# Shaping a nanobody against the protease Prp

The target is the bacterial ribosomal processing cysteine protease Prp.

Target sequence: MLEIRILDKKDAICVRAEGHTGYAEEGKDIVCAGVSALLQTLLMWLAEEYGDRLEVEKRKGFLQVTFPAEEKSRFVFSVFLKGLREIERIYSKHLDIKEVKNDV

Starting nanobody, numbered sequentially along the chain: QVQLVESGGGLVQAGGSLRLSCAASGSVPRFKERGWYRQAPGKQREVVATSAKDGPKNYADSVKGRFTISRDNDKNTVDLQMNNLKPEDTADYYCRARSRMKAGARISYWGQGTQVTVSS

This is the structural model for those sequences.
Amino acid sequence: MLEIRILDKKDAICVRAEGHTGYAEEGKDIVCAGVSALLQTLLMWLAEEYGDRLEVEKRKGFLQVTFPAEEKSRFVFSVFLKGLREIERIYSKHLDIKEVKNDV
Amino acid sequence: QVQLVESGGGLVQAGGSLRLSCAASGSVPRFKERGWYRQAPGKQREVVATSAKDGPKNYADSVKGRFTISRDNDKNTVDLQMNNLKPEDTADYYCRARSRMKAGARISYWGQGTQVTVSS
């Protein structure tokens, strides 16, 4: 199971992906490939738009991205979230997405 | 894709020594900084030692004179030599590498950690 947690704060959005989709073996996991393509594309856009205001942390089975929350970033993120939710809908045993609105 | 893997942790008596190693594999970018961090049970993760690519090495006050960070650019490794170990050095030790993405975005890579236990 890959878990994606989205913490939506007033000034920032934090996206944490942790675990493994476990749909198939490494190199053959189409669920992992689809999620990775979406997250990597989002990350590339965020990096170009926000520069040093983008924070990324990576380790095996873990990715965390923190970016400024504003109308533009929320709009772009919503497009990628729609894709991720569709993957979750089809492969619900392999991807779980939780949105948490927390301003504390 | 970059992976950091720590090794060299274990159980050691107080006064002893351990050498931790962190290997970077995959599509390894140029790292601006390498470092070792630790986290004891119930405590916040803290910096132990850092080594900037073309800059100084820095050490936490609690480990100065006892720990030495070193880099091997050919093997893409960073090591932590830990001498005169004390029970308070007991922690999970994490390797970190800092880099920049295109457009200046900040990225940190972390290892999974290696446990160091120092018995009295």

All structures and binding outcomes here are computed predictions, not measurements.

## Design 1: A103L, G104P, A105F

Should I expect A103L, G104P and A105F, in the binder's CDR3 loop, to boost binding?

Result: No, expect a decline; the starting nanobody remains the incumbent. Its Ala105 rests against target Ala47 and Leu54, while its Ala103 and Gly104 only graze the surface. The variant has no reliable pose. Added bulk or a stiffening proline could be responsible.

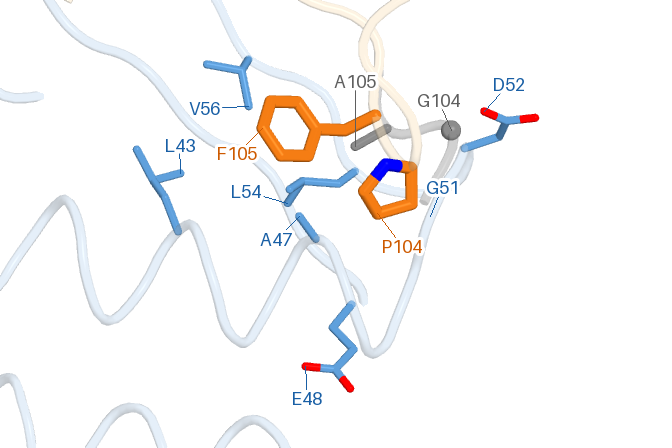
A105F and G104P near target Ala47, Asp52 and Leu54, with old side chains gray, new ones orange and target residues blue. The close-ups each come from a single predicted structure, whose polar contacts are dashed; the text follows the consensus of the predictions, so the two can differ.

## Design 2: A105D

Is A105D deleterious to binding?

Result: Yes, it is predicted to be deleterious. Binder Ala105 touches target Ala47 and Leu54, and with aspartate there no dependable complex emerges. A charge probably fits poorly against these nonpolar neighbours.

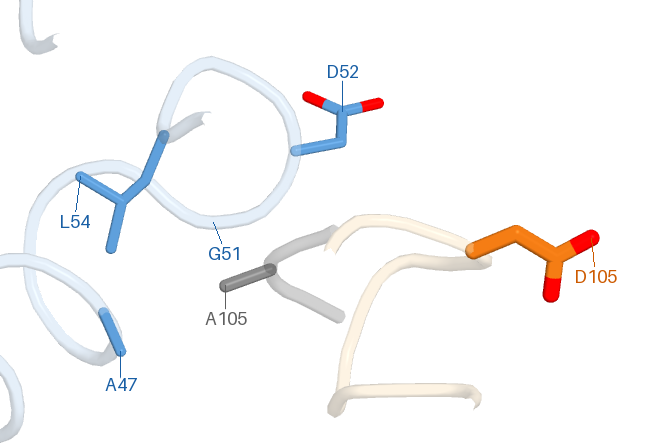
A105D laid onto the earlier pose, near target Ala47 and Leu54.

## Design 3: M101W, K102Y

Might M101W and K102Y make this a weaker binder?

Result: Not weaker; predicted to be far stronger, in fact, making this the new incumbent. Binder Met101 touched target Val56, whereas Trp101 also reaches Leu43 and Ala47 on the target's helix. Binder Lys102 only brushed target Ala47, but Tyr102 lies against target Met44, Ala47 and Glu48 and hydrogen-bonds to Glu48. Binder Ala103 also settles onto target Ala47. The two rings plausibly cover the helix better, though the gain belongs to the pair.

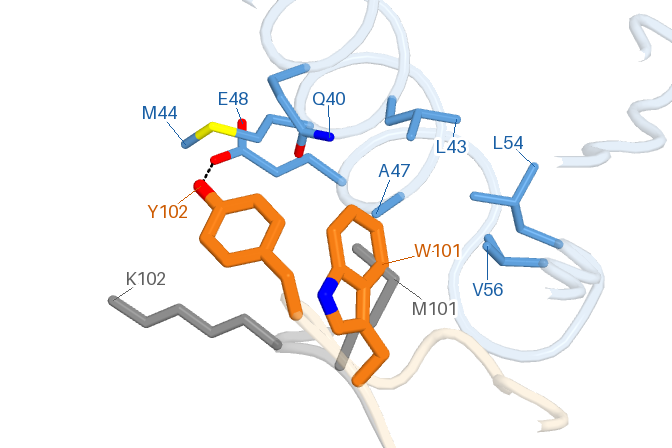
M101W and K102Y beside target Leu43, Met44, Ala47, Glu48 and Val56.

## Design 4: R106K

Would R106K tighten or loosen the grip on the target?

Result: Tighten it, by prediction, so the swap is carried forward. Binder Lys106 keeps the backbone hydrogen bonds to target Leu54 and Val56 and the contact with Glu55. It now leans on target Asp52, giving up arginine's hydrogen bond to that residue's backbone and its salt bridge to Glu55. These contacts do not readily explain the gain.

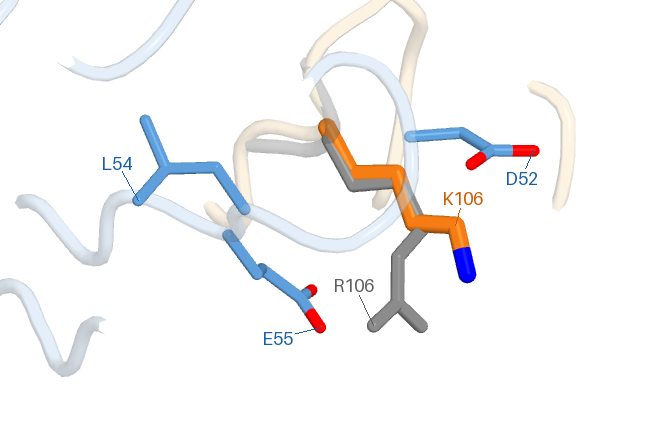
R106K beside target Asp52, Leu54 and Glu55.

## Design 5: Y102K, A105T, K106S

Do Y102K, A105T and K106S leave the target bound more firmly than the incumbent does?

Result: No, far less firmly in the prediction, with no trustworthy pose. The swaps remove the ring on target Met44 and Glu48, put a polar group by target Leu54 and shorten the side chain along target Glu55. Any of these could contribute.

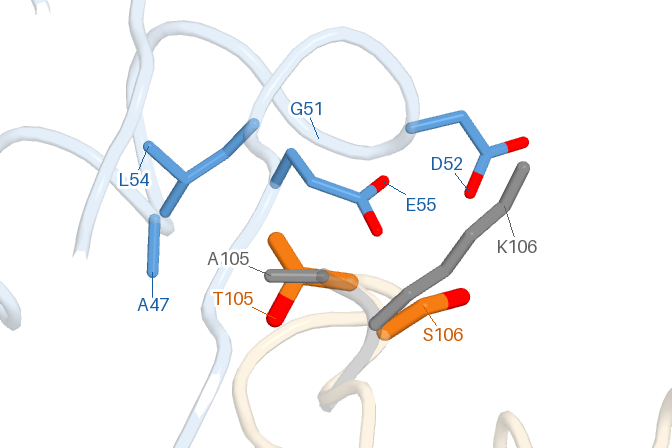
A105T and K106S near target Ala47, Leu54 and Glu55.

## Design 6: R96G, G104P, S108A

Does the variant with R96G, G104P and S108A hold the target more tightly?

Result: Seemingly not; its predicted grip loosens greatly. In the incumbent, target Glu55 forms a salt bridge with binder Arg96 and a hydrogen bond with binder Ser108, while binder Gly104 shares a backbone hydrogen bond with target Asp52. The variant cannot be placed reliably, perhaps because Glu55 loses partners or proline distorts the loop.

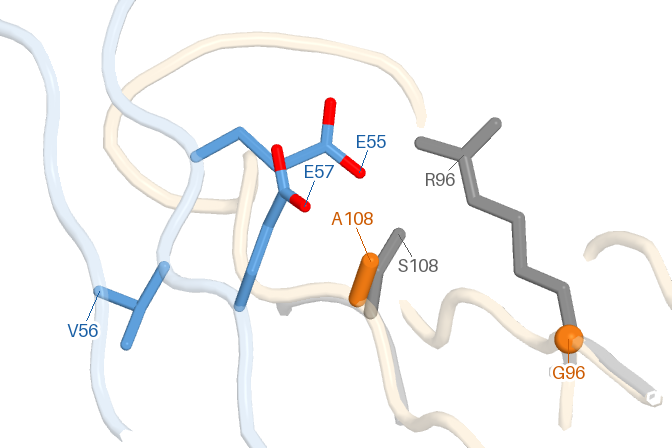
S108A and R96G laid onto the earlier pose, near target Glu55, Val56 and Glu57.

## Design 7: W101Y, G104F, S108N

Should I expect W101Y, G104F and S108N to boost binding?

Result: No, expect a steep decline. The swaps shrink the ring on target Leu43, Ala47 and Val56, replace a flexible glycine by target Asp52 and remove the hydroxyl bonded to target Glu55. No clear pose emerges, and their effects cannot be separated.

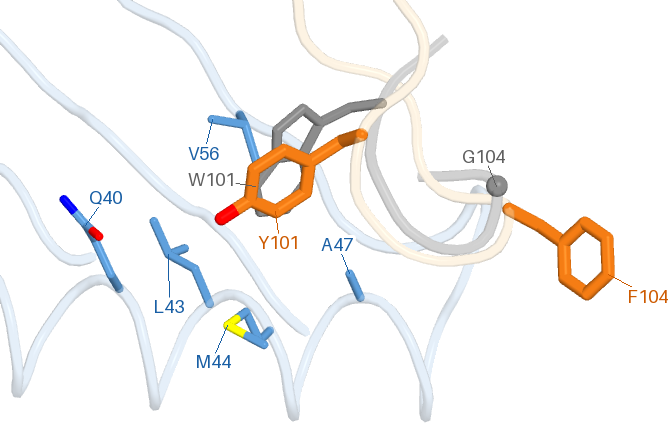
W101Y and G104F with target Leu43, Ala47 and Val56.

## Design 8: K32Y, A103K, A105M

Are K32Y, A103K and A105M deleterious to binding?

Result: No; together they are predicted to be advantageous, and all three join the incumbent. Binder Met105 keeps alanine's contacts with target Ala47 and Leu54 and adds Leu46 and Val56, apparently filling nonpolar space between helix and strand. Binder Lys103 touches target Ala47 and Glu48 as alanine did, and Tyr32 in CDR1 only skims target Glu55.

Elsewhere, binder Ser108 nestles against target Glu55, binder Trp101 and Ile107 leave target Val56, and binder Gly104 loses its backbone bond to target Asp52.

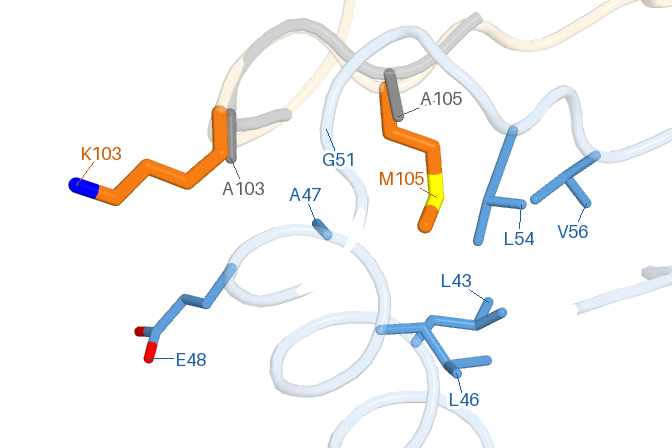
A105M and A103K beside target Leu46, Ala47, Glu48, Leu54 and Val56.

## Design 9: R98F, Y102G, K103F

Might R98F, Y102G and K103F make this a weaker binder?

Result: Yes, a far weaker one is predicted, with no settled pose. Phenylalanine cannot keep binder Arg98's salt bridge to target Glu55, and glycine cannot cover target Met44 and Glu48 as Tyr102 does. K103F also changes a contact with that helix, so the cause remains unresolved.

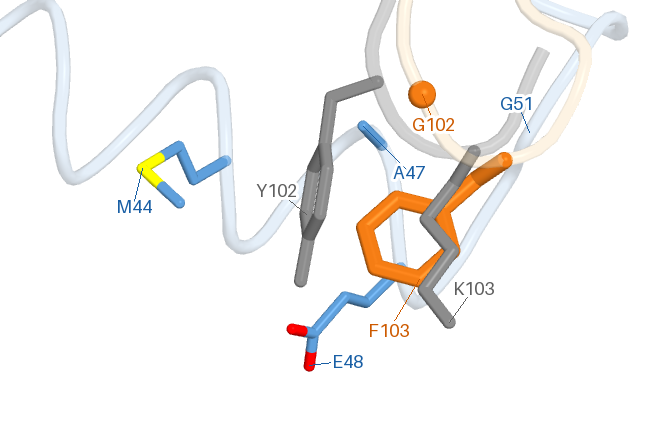
K103F and Y102G laid onto the earlier pose, near target Met44, Ala47 and Glu48.

## Design 10: Y102G

Would Y102G alone tighten or loosen the grip?

Result: Loosen it sharply, the prediction says. Removing the binder's ring from target Met44 and Glu48, along with its hydrogen bond to Glu48, is enough to leave no credible complex. Tyr102 looks like an anchor, although glycine may also make the loop too mobile.

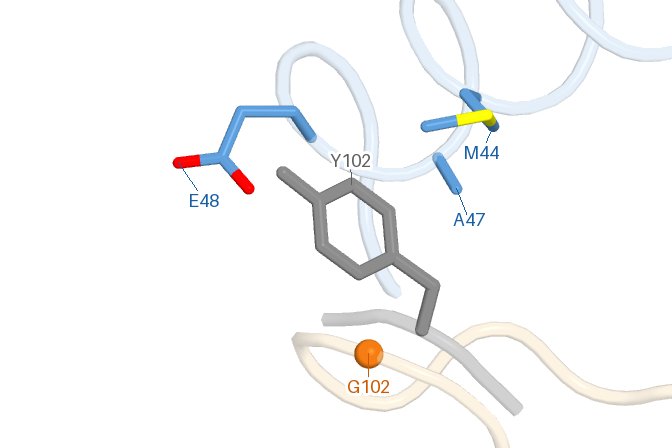
Y102G near target Met44, Ala47 and Glu48.

## Design 11: M105A

Does M105A leave the target bound more firmly than the incumbent does?

Result: No, much less firmly, as modelled. Binder Met105 spans target Leu46, Ala47, Leu54 and Val56, while alanine reaches only Leu54. Binder Lys106 and Ser108 stop pressing on target Glu55, and a new salt bridge from binder Lys103 to target Glu48 does not compensate. This single swap supports methionine's role in filling the nonpolar patch.

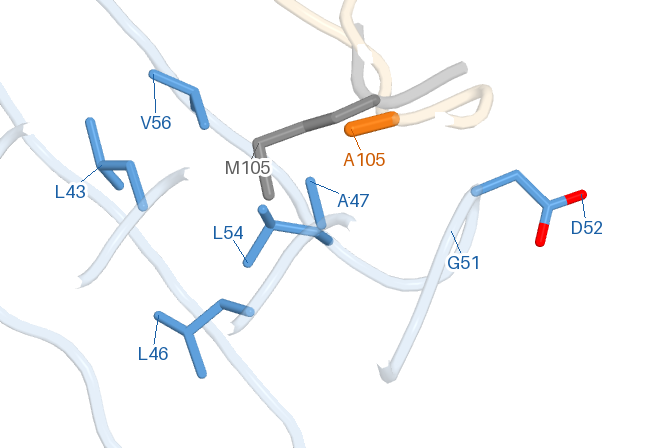
M105A beside target Leu46, Ala47, Leu54 and Val56.

## Design 12: W101V, M105V

Does the variant with W101V and M105V hold the target more tightly?

Result: Seemingly not; its computed grip is far looser. Binder Val101 loses tryptophan's contacts with target Gln40, Leu43 and Met44. Binder Val105 touches target Ala47, Gly51 and Leu54 but misses Leu46 and Val56. Valine is nonpolar but probably too short.

Binder Arg96 and Arg98 also lose their salt bridges to target Glu55, and binder Tyr102 leaves target Met44. New contacts from binder Lys103 to target Glu48 and binder Ile107 to target Val56 do not rescue the design.

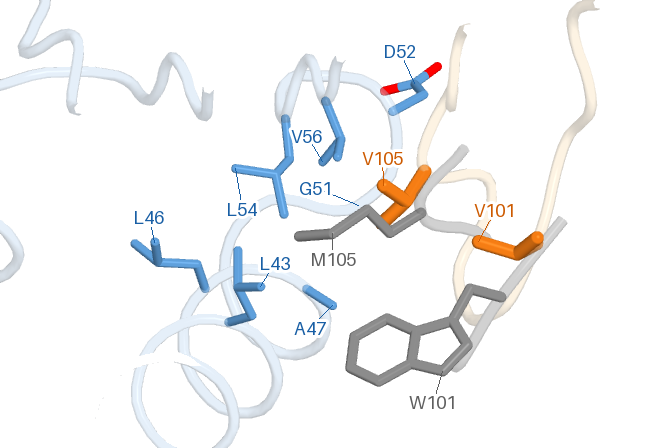
M105V and W101V near target Leu43, Ala47, Gly51 and Leu54.

## Design 13: W101F

Should I expect W101F to boost binding?

Result: No, expect a decline. Binder Trp101 covers target Gln40, Leu43 and Met44, whereas phenylalanine merely grazes Met44. Being aromatic seems insufficient; tryptophan's broader double ring probably supplies the necessary reach.

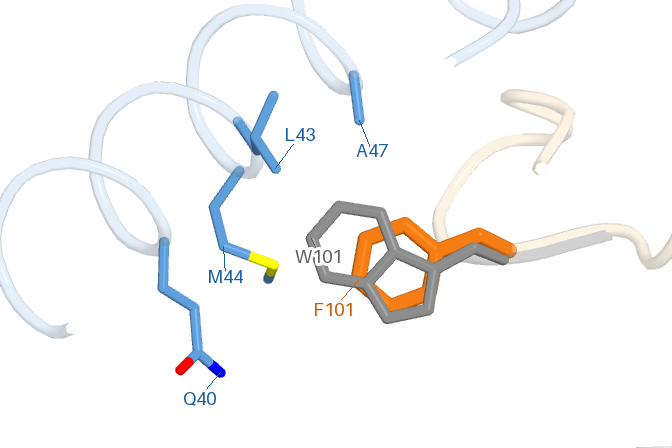
W101F beside target Gln40, Leu43 and Met44.

## Design 14: R100H, K106R

Are R100H and K106R deleterious to binding?

Result: No, the pair is predicted to be about neutral, and the incumbent stays. Binder His100 loses arginine's faint contact with target Asp52. Binder Arg106 retains lysine's contacts, which now include a hydrogen bond to the target's Asp52 backbone, and adds a salt bridge to target Glu55. Once again, that bridge brings no evident advantage.

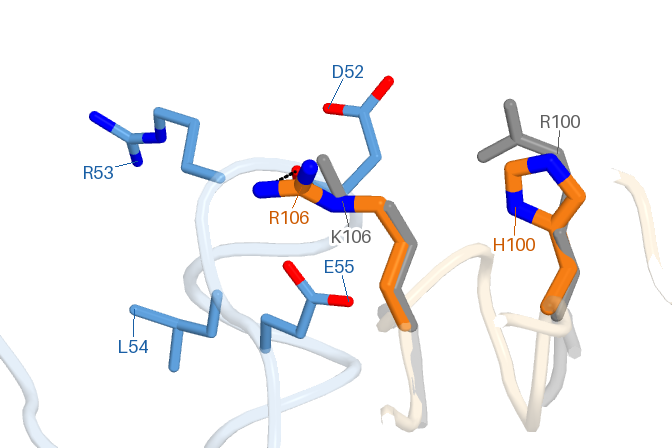
K106R and R100H near target Asp52, Leu54 and Glu55.

## Design 15: R98H, W101M

Might R98H and W101M make this a weaker binder?

Result: Yes, it is expected to be much weaker, and its placement is uncertain. Histidine, shorter and mostly uncharged, is unlikely to preserve binder Arg98's salt bridge to target Glu55. Methionine lacks the flat face that binder Trp101 lays on the target's helix. Either loss could matter.

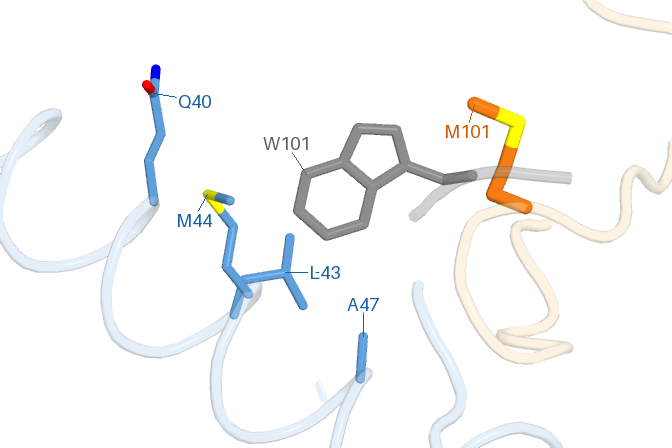
W101M near target Gln40, Leu43 and Met44.

## Design 16: Y102L, G104T, M105Y

Do Y102L, G104T and M105Y leave the target bound more firmly than the incumbent does?

Result: No, far less firmly by prediction, with no convincing pose. Leucine cannot make binder Tyr102's hydrogen bond to target Glu48, threonine may restrict the loop, and a rigid tyrosine may not fit where binder Met105 meets target Leu46 and Val56.

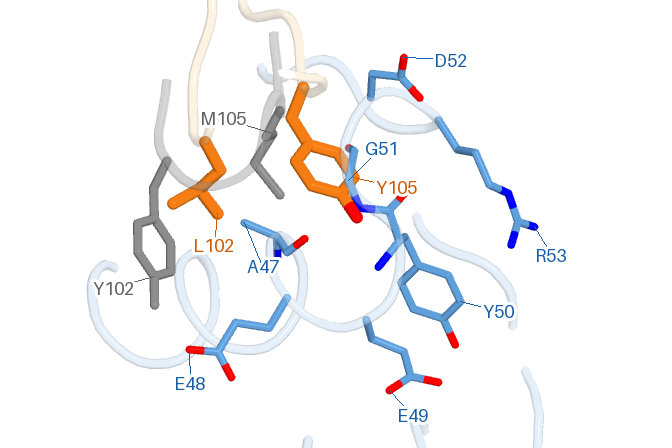
M105Y and Y102L laid onto the earlier pose, near target Ala47, Glu48 and Gly51.

## Design 17: Y32R, S108R

Does the variant with Y32R and S108R hold the target more tightly?

Result: Seemingly not; its modelled grip loosens greatly. Binder Arg108 keeps serine's backbone bonds and trades its hydrogen bond to target Glu55 for salt bridges to Glu55 and Glu57. Binder Arg100 also gains a bridge to target Asp52. However, binder Arg96 loses its bridge to Glu55, and binder Arg32 lacks tyrosine's light touch there. The arginines may crowd one another, but the contacts do not explain so large a drop.

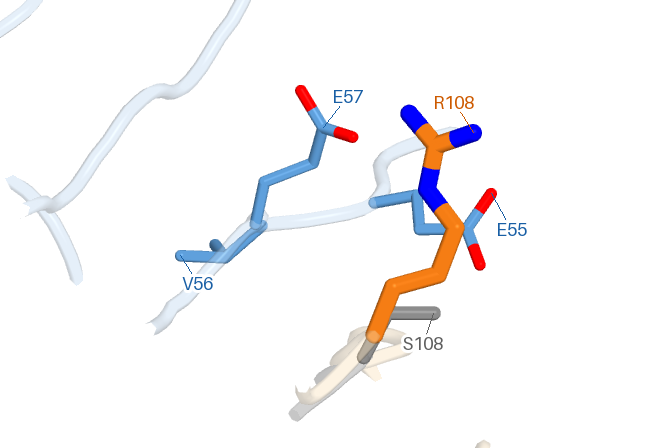
S108R beside target Glu55, Val56 and Glu57.

## Design 18: G104K

Should I expect G104K to boost binding?

Result: No, expect little change; the incumbent stays. Like glycine, binder Lys104 only skims target Gly51 and Asp52, so its side chain probably faces solvent. Glycine is apparently not essential here.

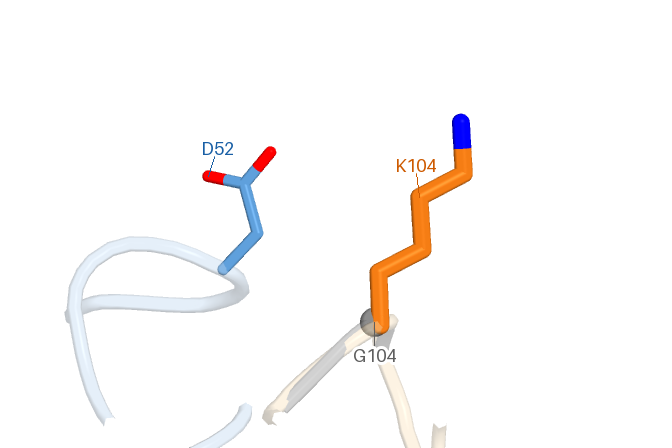
G104K near target Asp52.

## Design 19: R100S, Y102F, Y109R

Are R100S, Y102F and Y109R deleterious to binding?

Result: Yes, they are predicted to be severely deleterious, leaving no reliable pose. Phenylalanine lacks the hydroxyl that binder Tyr102 offers target Glu48, and binder Arg109 puts a positive charge where tyrosine lay against target Lys58. Binder Arg100 had only a marginal contact with target Asp52, but no single swap can be blamed.

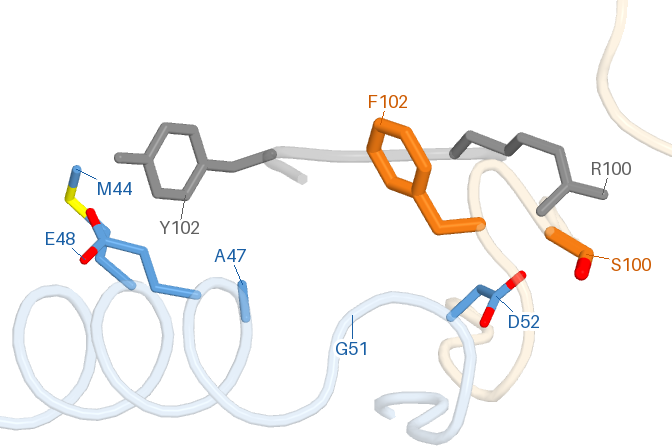
Y102F and R100S laid onto the earlier pose, near target Met44, Glu48 and Asp52.

## What Prp wants from a binder

The best overall is Design 8, predicted to bind far better than the start. It carries K32Y, M101W, K102Y, A103K, A105M and R106K.

Final sequence: QVQLVESGGGLVQAGGSLRLSCAASGSVPRFYERGWYRQAPGKQREVVATSAKDGPKNYADSVKGRFTISRDNDKNTVDLQMNNLKPEDTADYYCRARSRWYKGMKISYWGQGTQVTVSS

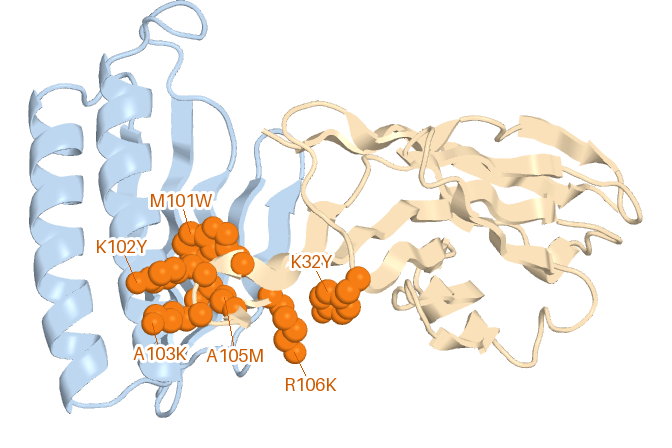
The final complex, with the target pale blue, the binder pale orange and side chains changed from the start as orange spheres.

The predictions favor a CDR3 that covers the target's helix and pairs with its neighbouring strand. On the helix, they favor a broad tryptophan at binder position 101, over target Gln40, Leu43 and Met44, and a tyrosine at binder position 102 that hydrogen-bonds to target Glu48. Binder position 105 does best with methionine, long, flexible and nonpolar, reaching target Leu46, Ala47, Leu54 and Val56.

Along the strand, binder Lys106, Ser108 and framework Trp110 make backbone hydrogen bonds with target Leu54, Val56 and Lys58, while binder Ile107 and Tyr109 rest on Lys58. Binder Arg96, Arg98 and Ser108 engage target Glu55, though these three are only ever swapped alongside others. Binder position 104 tolerates lysine.

The predictions argue against shrinking binder residues 101, 102 or 105, or placing aspartate at 105. They also caution against adding salt bridges for their own sake: close coverage of the helix and the nonpolar patch beside it is the more dependable guide.